# Substitutions in a minibinder against a Niabella DUF3574 protein

The target is a DUF3574 domain-containing protein from Niabella.

Target sequence: MAVPKQIAAVMMAVALLAGCATTQRTDLYFGRNIPGGGQVTEQQWKAFSDSILTPAFSGGYTETDAQGKWLDPGIGKTITEDTKVVTVIGKRSAKRNKQLNRVTEAYINRFNQQAVLRVDGKVRQWFIMKKAIN

Starting binder sequence: SEEAYRAVLARMERAMREGPGDALRVEFELENGERIVFTFSRRANEEQLKRLAERLARAIEKYA

Here is the predicted structure of the unmutated complex.
Amino acid sequence: MAVPKQIAAVMMAVALLAGCATTQRTDLYFGRNIPGGGQVTEQQWKAFSDSILTPAFSGGYTETDAQGKWLDPGIGKTITEDTKVVTVIGKRSAKRNKQLNRVTEAYINRFNQQAVLRVDGKVRQWFIMKKAIN
Amino acid sequence: SEEAYRAVLARMERAMREGPGDALRVEFELENGERIVFTFSRRANEEQLKRLAERLARAIEKYA
Repeated sequence: MAVPKQIAAVMMAVALLAGCATTQRTDLYFGRNIPGGGQVTEQQWKAFSDSILTPAFSGGYTETDAQGKWLDPGIGKTITEDTKVVTVIGKRSAKRNKQLNRVTEAYINRFNQQAVLRVDGKVRQWFIMKKAIN
Repeated sequence: SEEAYRAVLARMERAMREGPGDALRVEFELENGERIVFTFSRRANEEQLKRLAERLARAIEKYA
């Protein structure tokens, strides 16, 4: 039996709105250069992640080692900075936003950083699991 | 570009004037639905603020 075009369009629109409104991917870019010299070490990073990130995002997050690169037009050279990229996926909420703000502020204060970049995007998330057997 | 840079710098300067605390934030919503939130230190001097604004403007253009 064919589904009327009007019903299909409504169901598709509702699904899109629900998906866009509820799940957010956030990438946090923690540069590891310290003004004045040196870097945030792996030991310092572990301490920060264990004490600040894990409690804030106890449902889980992913760390990726990366390098930020850009051309500094003042000196005509490519700048490279080791970077920890933290990815958090979860439902959009005021509580989640407060935690994201808090951890970025904590990083700036702890390591005398100038700035932290945050990028939020909308995602659809599916957990593919075998149905539990009663 | 120069337009993105000036828009970013103006927002950062406003945050410096009106924002509370030592860590300030500016936010930009992109056409593709992504949002950029840039947290930066109130301690940034004029040269540092301009360099940060240049870097952020380039990031915004990459995601635009």

All structures and outcomes here are computed predictions, not laboratory measurements.

## Round 1: R35→Y

R35→Y, on the binder's second strand, is predicted to impair binding relative to the starting design, which serves as the first template. Tyrosine keeps the backbone hydrogen bond to target D120 but gives up the salt bridge to it. That pairing may outweigh the cost of placing arginine near the target's positive R118. R35 stays.

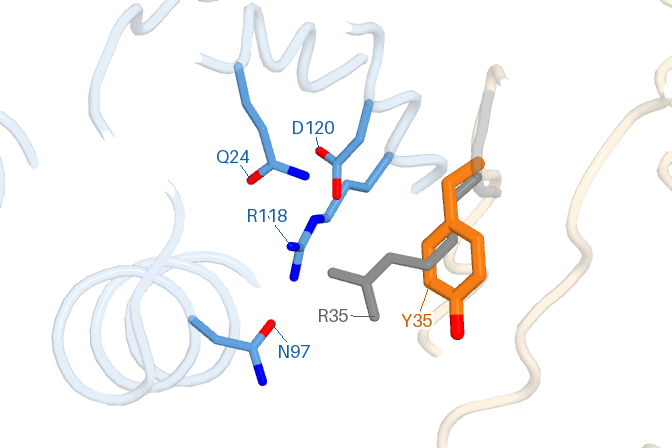
R35→Y near target R118 and D120, with the old side chain gray, the new one orange and target residues blue. Only one of the repeated predictions is pictured each time, with dashes for its possible hydrogen bonds; the text counts only contacts that most of the models share.

## Round 2: R25→N

With R25→N on the first strand, the design is expected to be a weaker binder. Arginine lies against N101 and forms a salt bridge with E105, both on a target helix. Asparagine hydrogen-bonds to N101 alone, so the missing charge pair is a likely cause. The template is unchanged.

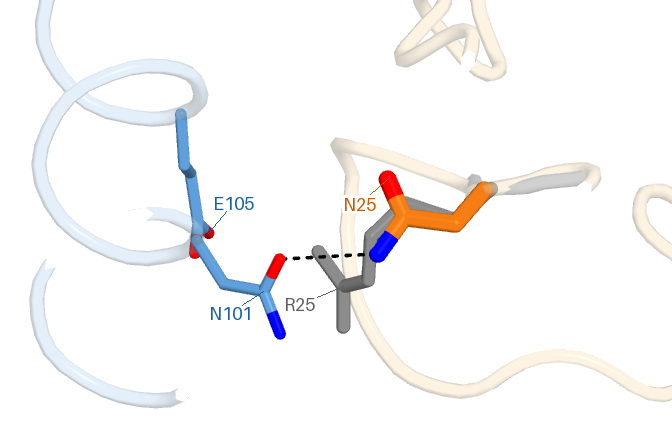
R25→N beside target N101 and E105.

## Round 3: R55→I and Y63→F

Together, R55→I and Y63→F on the binder's second helix leave predicted binding about the same. Isoleucine rests on target W70 as arginine does, while phenylalanine loses tyrosine's faint contact with target Y29. Elsewhere, binder R43 gains a hydrogen bond to target N112, and binder R51 a salt bridge to target D72, without evident net benefit. Neither substitution is kept.

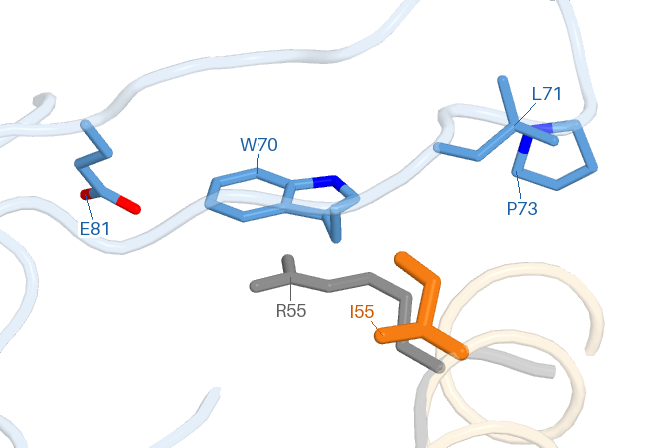
R55→I with target W70, L71, P73 and E81.

## Round 4: A23→V and T39→S

Pairing A23→V on the first strand with T39→S on the second gives a predicted gain. Alanine touches target E105, and valine reaches I108 as well. Serine drops threonine's contact with I108 but keeps the backbone hydrogen bond to target V116, and binder R43 gains a hydrogen bond to target N112. Valine may cover the hydrophobic I108 better than threonine does, although neither substitution can be credited alone. Both enter the template.

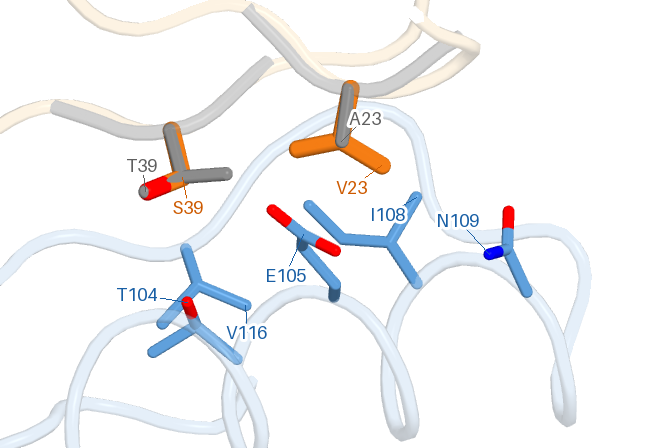
A23→V and T39→S near target E105, I108 and V116.

## Round 5: V37→N and R55→I

The design carrying V37→N and R55→I is predicted to bind far worse. On the second strand, asparagine retains valine's packing and backbone hydrogen bond with target R118, and isoleucine still meets target W70. Binder R35, however, loses both its salt bridge to target D120 and its proximity to R118. Since R55→I is tolerated in round 3, suspicion falls on asparagine, which is polar and less suited to a strand, but its effect is not isolated. Both are discarded.

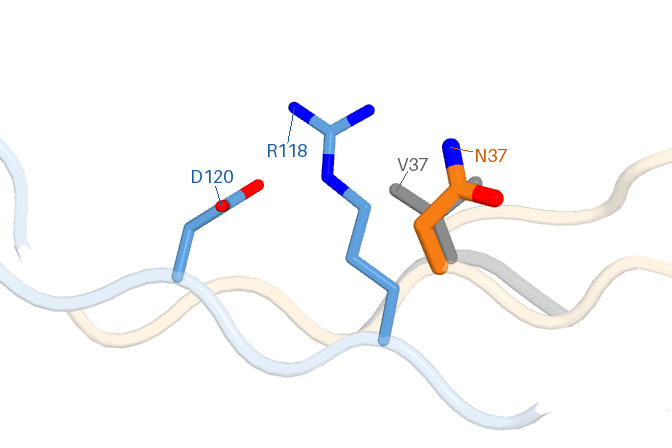
V37→N next to target R118 and D120.

## Round 6: S39→D

S39→D is a predicted loss. Aspartate preserves the backbone bond to target V116 and adds a hydrogen bond to target T104, but binder R25 loses its bond to the backbone of target N101. A negative charge may be unwelcome near the target's acidic E105 and hydrophobic I108, or may distract R25. The template keeps serine.

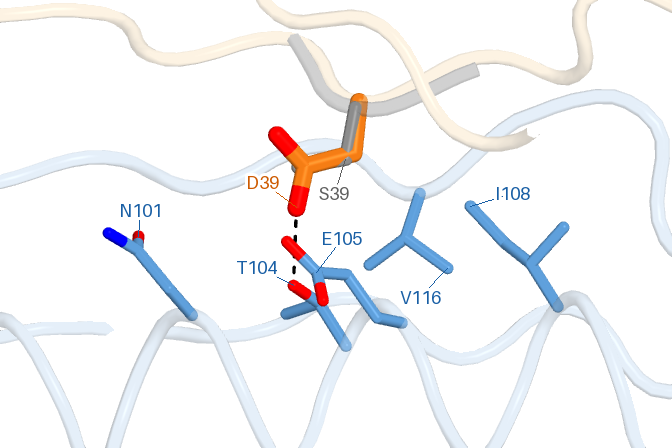
S39→D among target N101, T104, E105, I108 and V116.

## Round 7: V37→I

V37→I makes no appreciable difference to predicted binding. Both residues lie against target R118 and hydrogen-bond to its backbone. Both are also nonpolar and beta-branched, which plausibly makes them interchangeable in this strand. Valine remains.

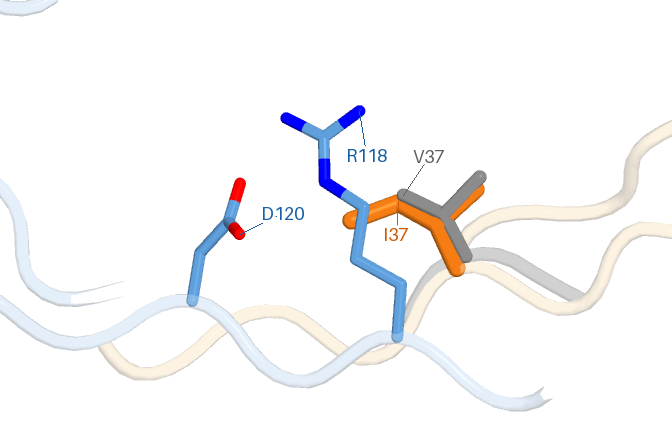
V37→I beside target R118 and D120.

## Round 8: R25→Y

R25→Y yields a poorer predicted binder. In this template, arginine hydrogen-bonds to the side chain and backbone of target N101 and pairs with the charge of target E105. Tyrosine touches both residues and hydrogen-bonds to E105, while binder S39 gains a bond to target T104. These contacts apparently cannot replace the salt bridge and the bonds to N101, so R25 stays.

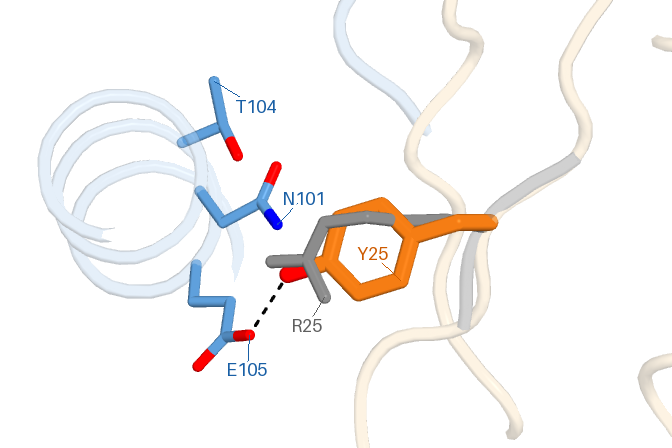
R25→Y facing target N101, T104 and E105.

## Round 9: R25→E

Reversing the charge with R25→E is predicted to impair binding. Of arginine's contacts, glutamate retains only a hydrogen bond to target N101, and binder R43 also lets go of target N112. An acid in place of the partner for target E105 probably turns attraction into repulsion. The substitution is dropped.

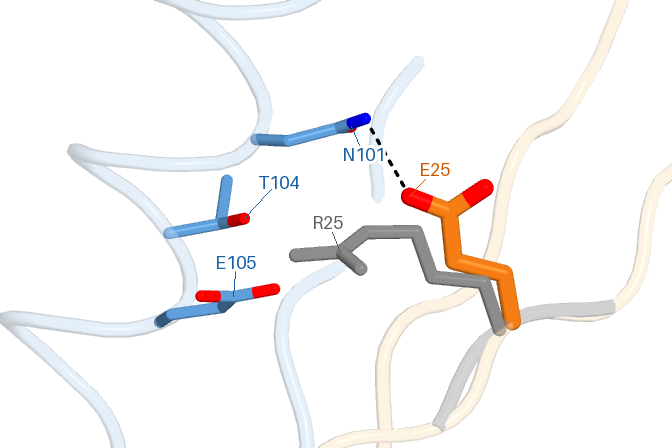
R25→E near target N101, T104 and E105.

## Round 10: V23→I and S39→A

With V23→I and S39→A, the design is expected to be a weaker binder. Isoleucine meets target E105 and I108 just as valine does, and alanine keeps the backbone bond to target V116. The contacts therefore do not explain the result, and either substitution could be responsible. Neither is adopted.

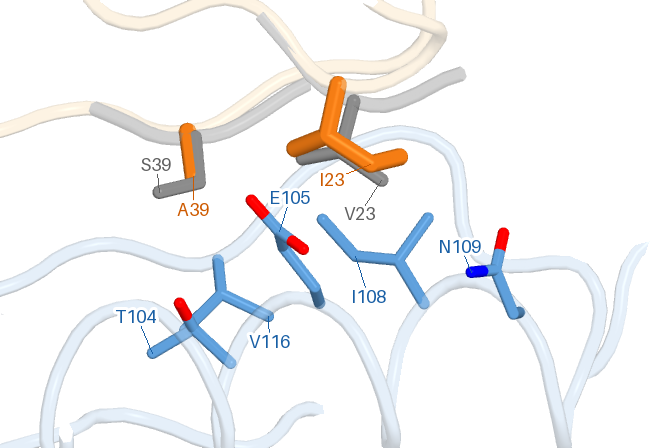
V23→I and S39→A with target T104, E105, I108 and V116.

## Round 11: R25→Q and F40→H

Combining R25→Q with F40→H brings a large predicted loss. Glutamine hydrogen-bonds to target N101 but lacks the salt bridge to E105, like the earlier replacements for R25. On the second strand, histidine keeps phenylalanine's contact with target A115, though a more polar ring may suit that methyl group less well. The two effects cannot be separated, and the template stands.

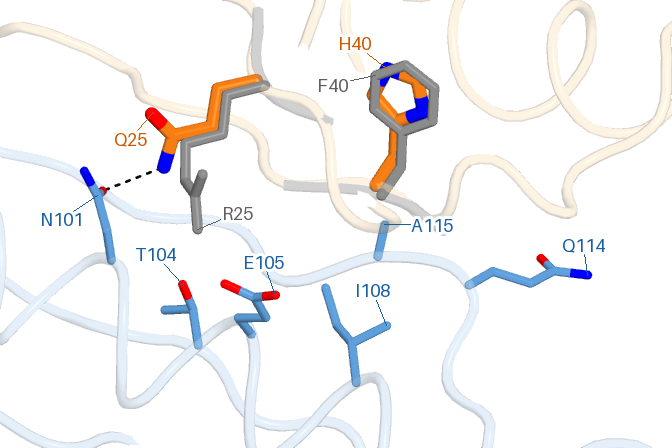
R25→Q and F40→H near target N101, E105, Q114 and A115.

## Round 12: R58→L

Predicted binding is essentially unchanged by R58→L on the second helix. Arginine only grazes target L71, and leucine makes no consistent contact, which suggests that this position contributes little. R58 is retained.

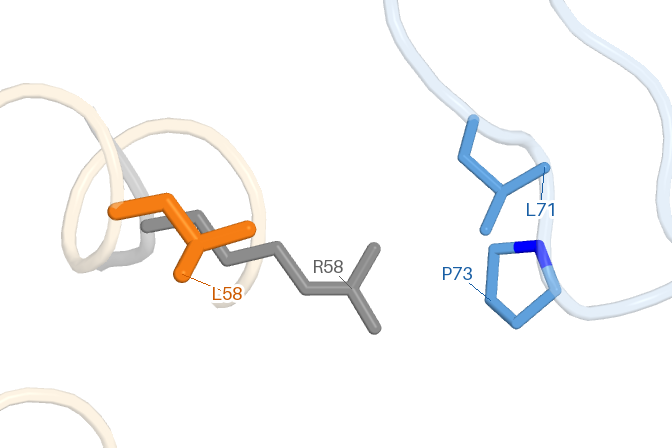
R58→L with target L71 and P73.

## Round 13: E34→I

E34→I, on the second strand, is predicted to improve binding. Glutamate brushes target V119, D120 and G121, and isoleucine just as lightly touches V119 and D120, so the contacts offer no clear explanation. Removing a negative charge near D120 could help, as could isoleucine's preference for strands. I34 joins the template.

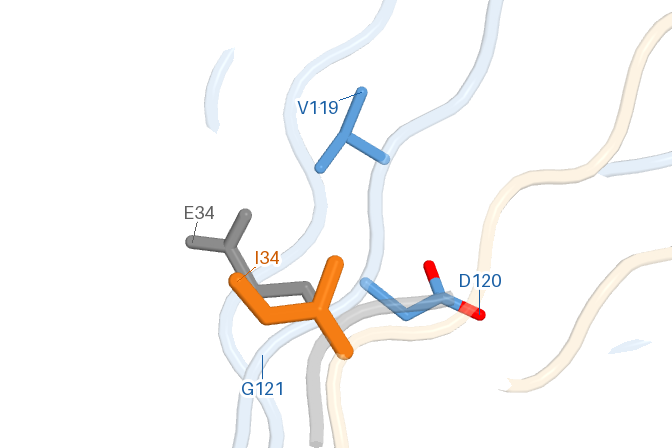
E34→I alongside target V119, D120 and G121.

## Round 14: V37→R and R55→L

V37→R with R55→L makes a much poorer predicted binder. The new arginine keeps valine's contacts with target R118 and adds a hydrogen bond to target N97 and a salt bridge to target D120. It also puts a positive charge beside R118, while binder R35 moves away from R118 and loses its own bridge to D120. Leucine maintains the contact with target W70, and binder R58 gains a bond to the backbone of target L71.

As in round 5, losing a branched nonpolar residue at 37 and disturbing R35 may be costly, though leucine could share the blame. Neither substitution is carried forward.

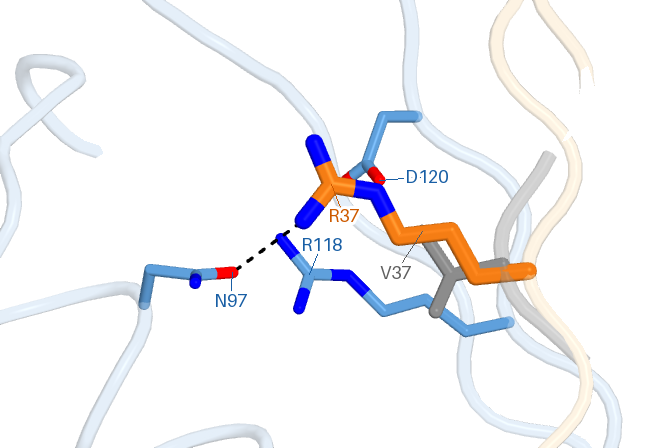
V37→R among target N97, R118 and D120.

## Round 15: S41→N

S41→N, on the second strand, is predicted to be neutral. Asparagine preserves serine's packing and backbone bond with target Q114, and adds contact with target I108 and a hydrogen bond to the backbone of target Q113. The cost of taking an amide out of water may offset these additions. Serine stays.

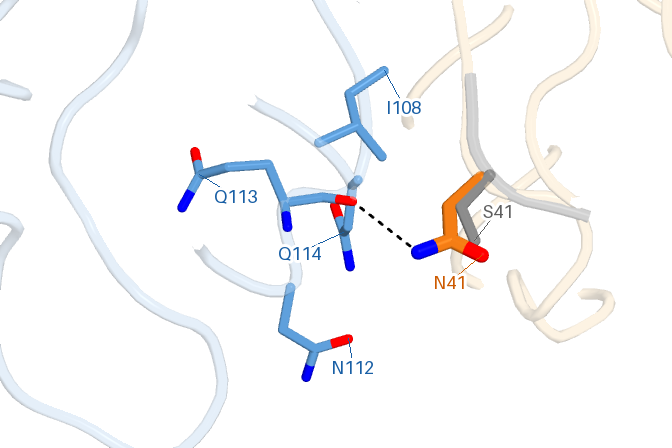
S41→N near target I108, N112, Q113 and Q114.

## Round 16: A44→V

With A44→V in a binder loop, the design is expected to be a stronger binder. Alanine has no lasting contact with the target, whereas valine reaches target Q114. Its extra methyl groups probably extend the packing around a residue that binder S41 already touches. V44 becomes part of the template.

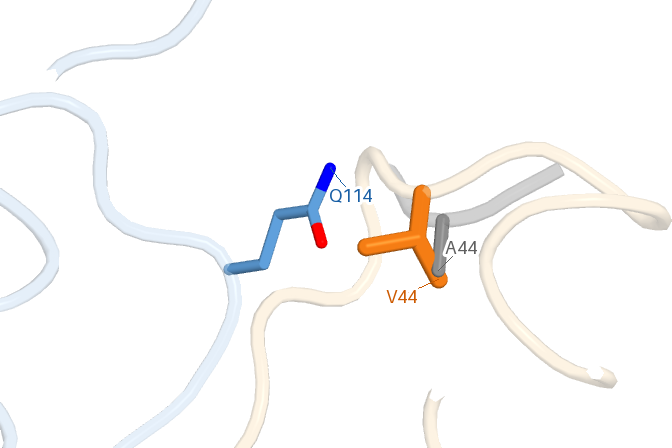
A44→V beside target Q114.

## Round 17: S41→N

Repeated on the template containing V44, S41→N again leaves predicted binding about level. Asparagine holds on to target Q114 and adds the same contacts with I108 and Q113, while this time binder R43 loses its hydrogen bond to target N112. Added contacts need not mean a predicted gain, and S41 remains.

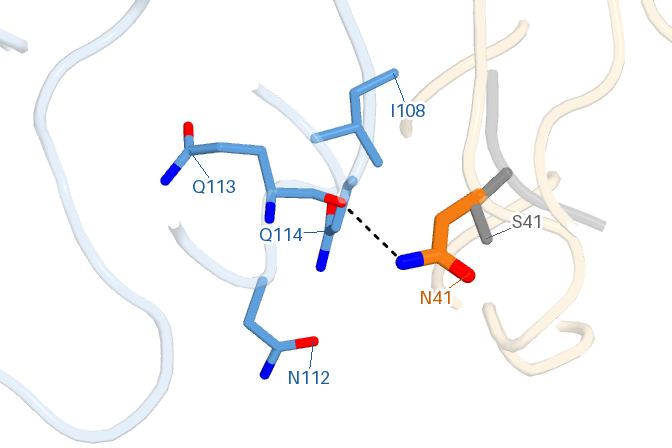
S41→N with target I108, N112, Q113 and Q114.

## Round 18: Y63→H

Y63→H has little effect on predicted binding. In this template, tyrosine hydrogen-bonds to target Y29 and rests against target V119, whereas histidine only skims V119. The bond from binder R43 to target N112 also disappears, so these contacts seem dispensable. The template keeps Y63.

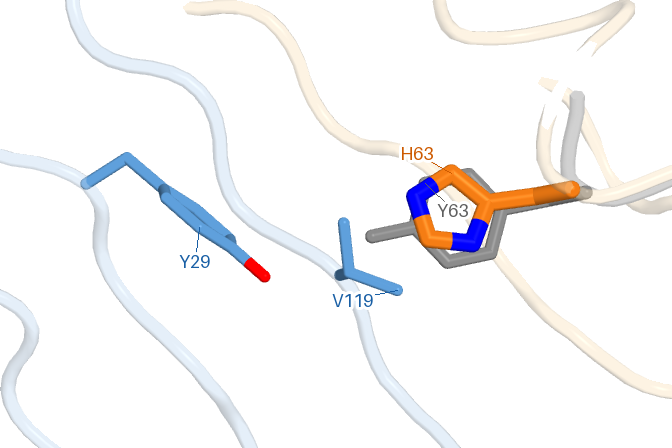
Y63→H near target Y29 and V119.

## The final design

The best design carries A23→V, E34→I, T39→S and A44→V. It is predicted to bind far better than the starting design, and its interface is modelled with confidence.

Final binder sequence: SEEAYRAVLARMERAMREGPGDVLRVEFELENGIRIVFSFSRRVNEEQLKRLAERLARAIEKYA

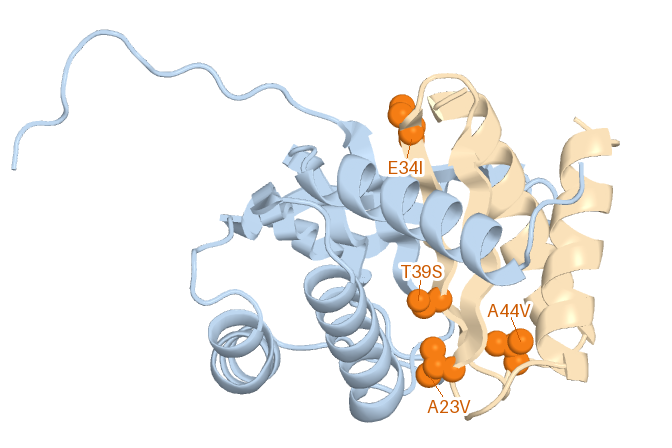
The whole final complex, with the target pale blue, the binder pale orange and side chains that differ from the start as orange spheres.

## What this target wants from a binder

The predictions favor a binder strand that pairs backbone to backbone with the target, joining binder positions 35, 37, 39 and 41 to target D120, R118, V116 and Q114, respectively. Along it, they favor isoleucine over glutamate at 34, arginine over tyrosine at 35, valine or isoleucine at 37, and serine or asparagine at 41. Binder F38 and F40 cover target A115, with F38 also reaching L117, though neither is tested alone.

Against the target helix, the clearest preference is for arginine at binder position 25, where it engages target N101 and E105. The models also favor binder V23 together with S39, which puts valine on target I108, and binder V44 against target Q114. Binder positions 55, 58 and 63 appear more permissive.

The predictions argue against replacing binder R25 or placing aspartate at 39. They also disfavor the pairs containing asparagine or arginine at 37, the pair containing histidine at 40, and I23 combined with A39.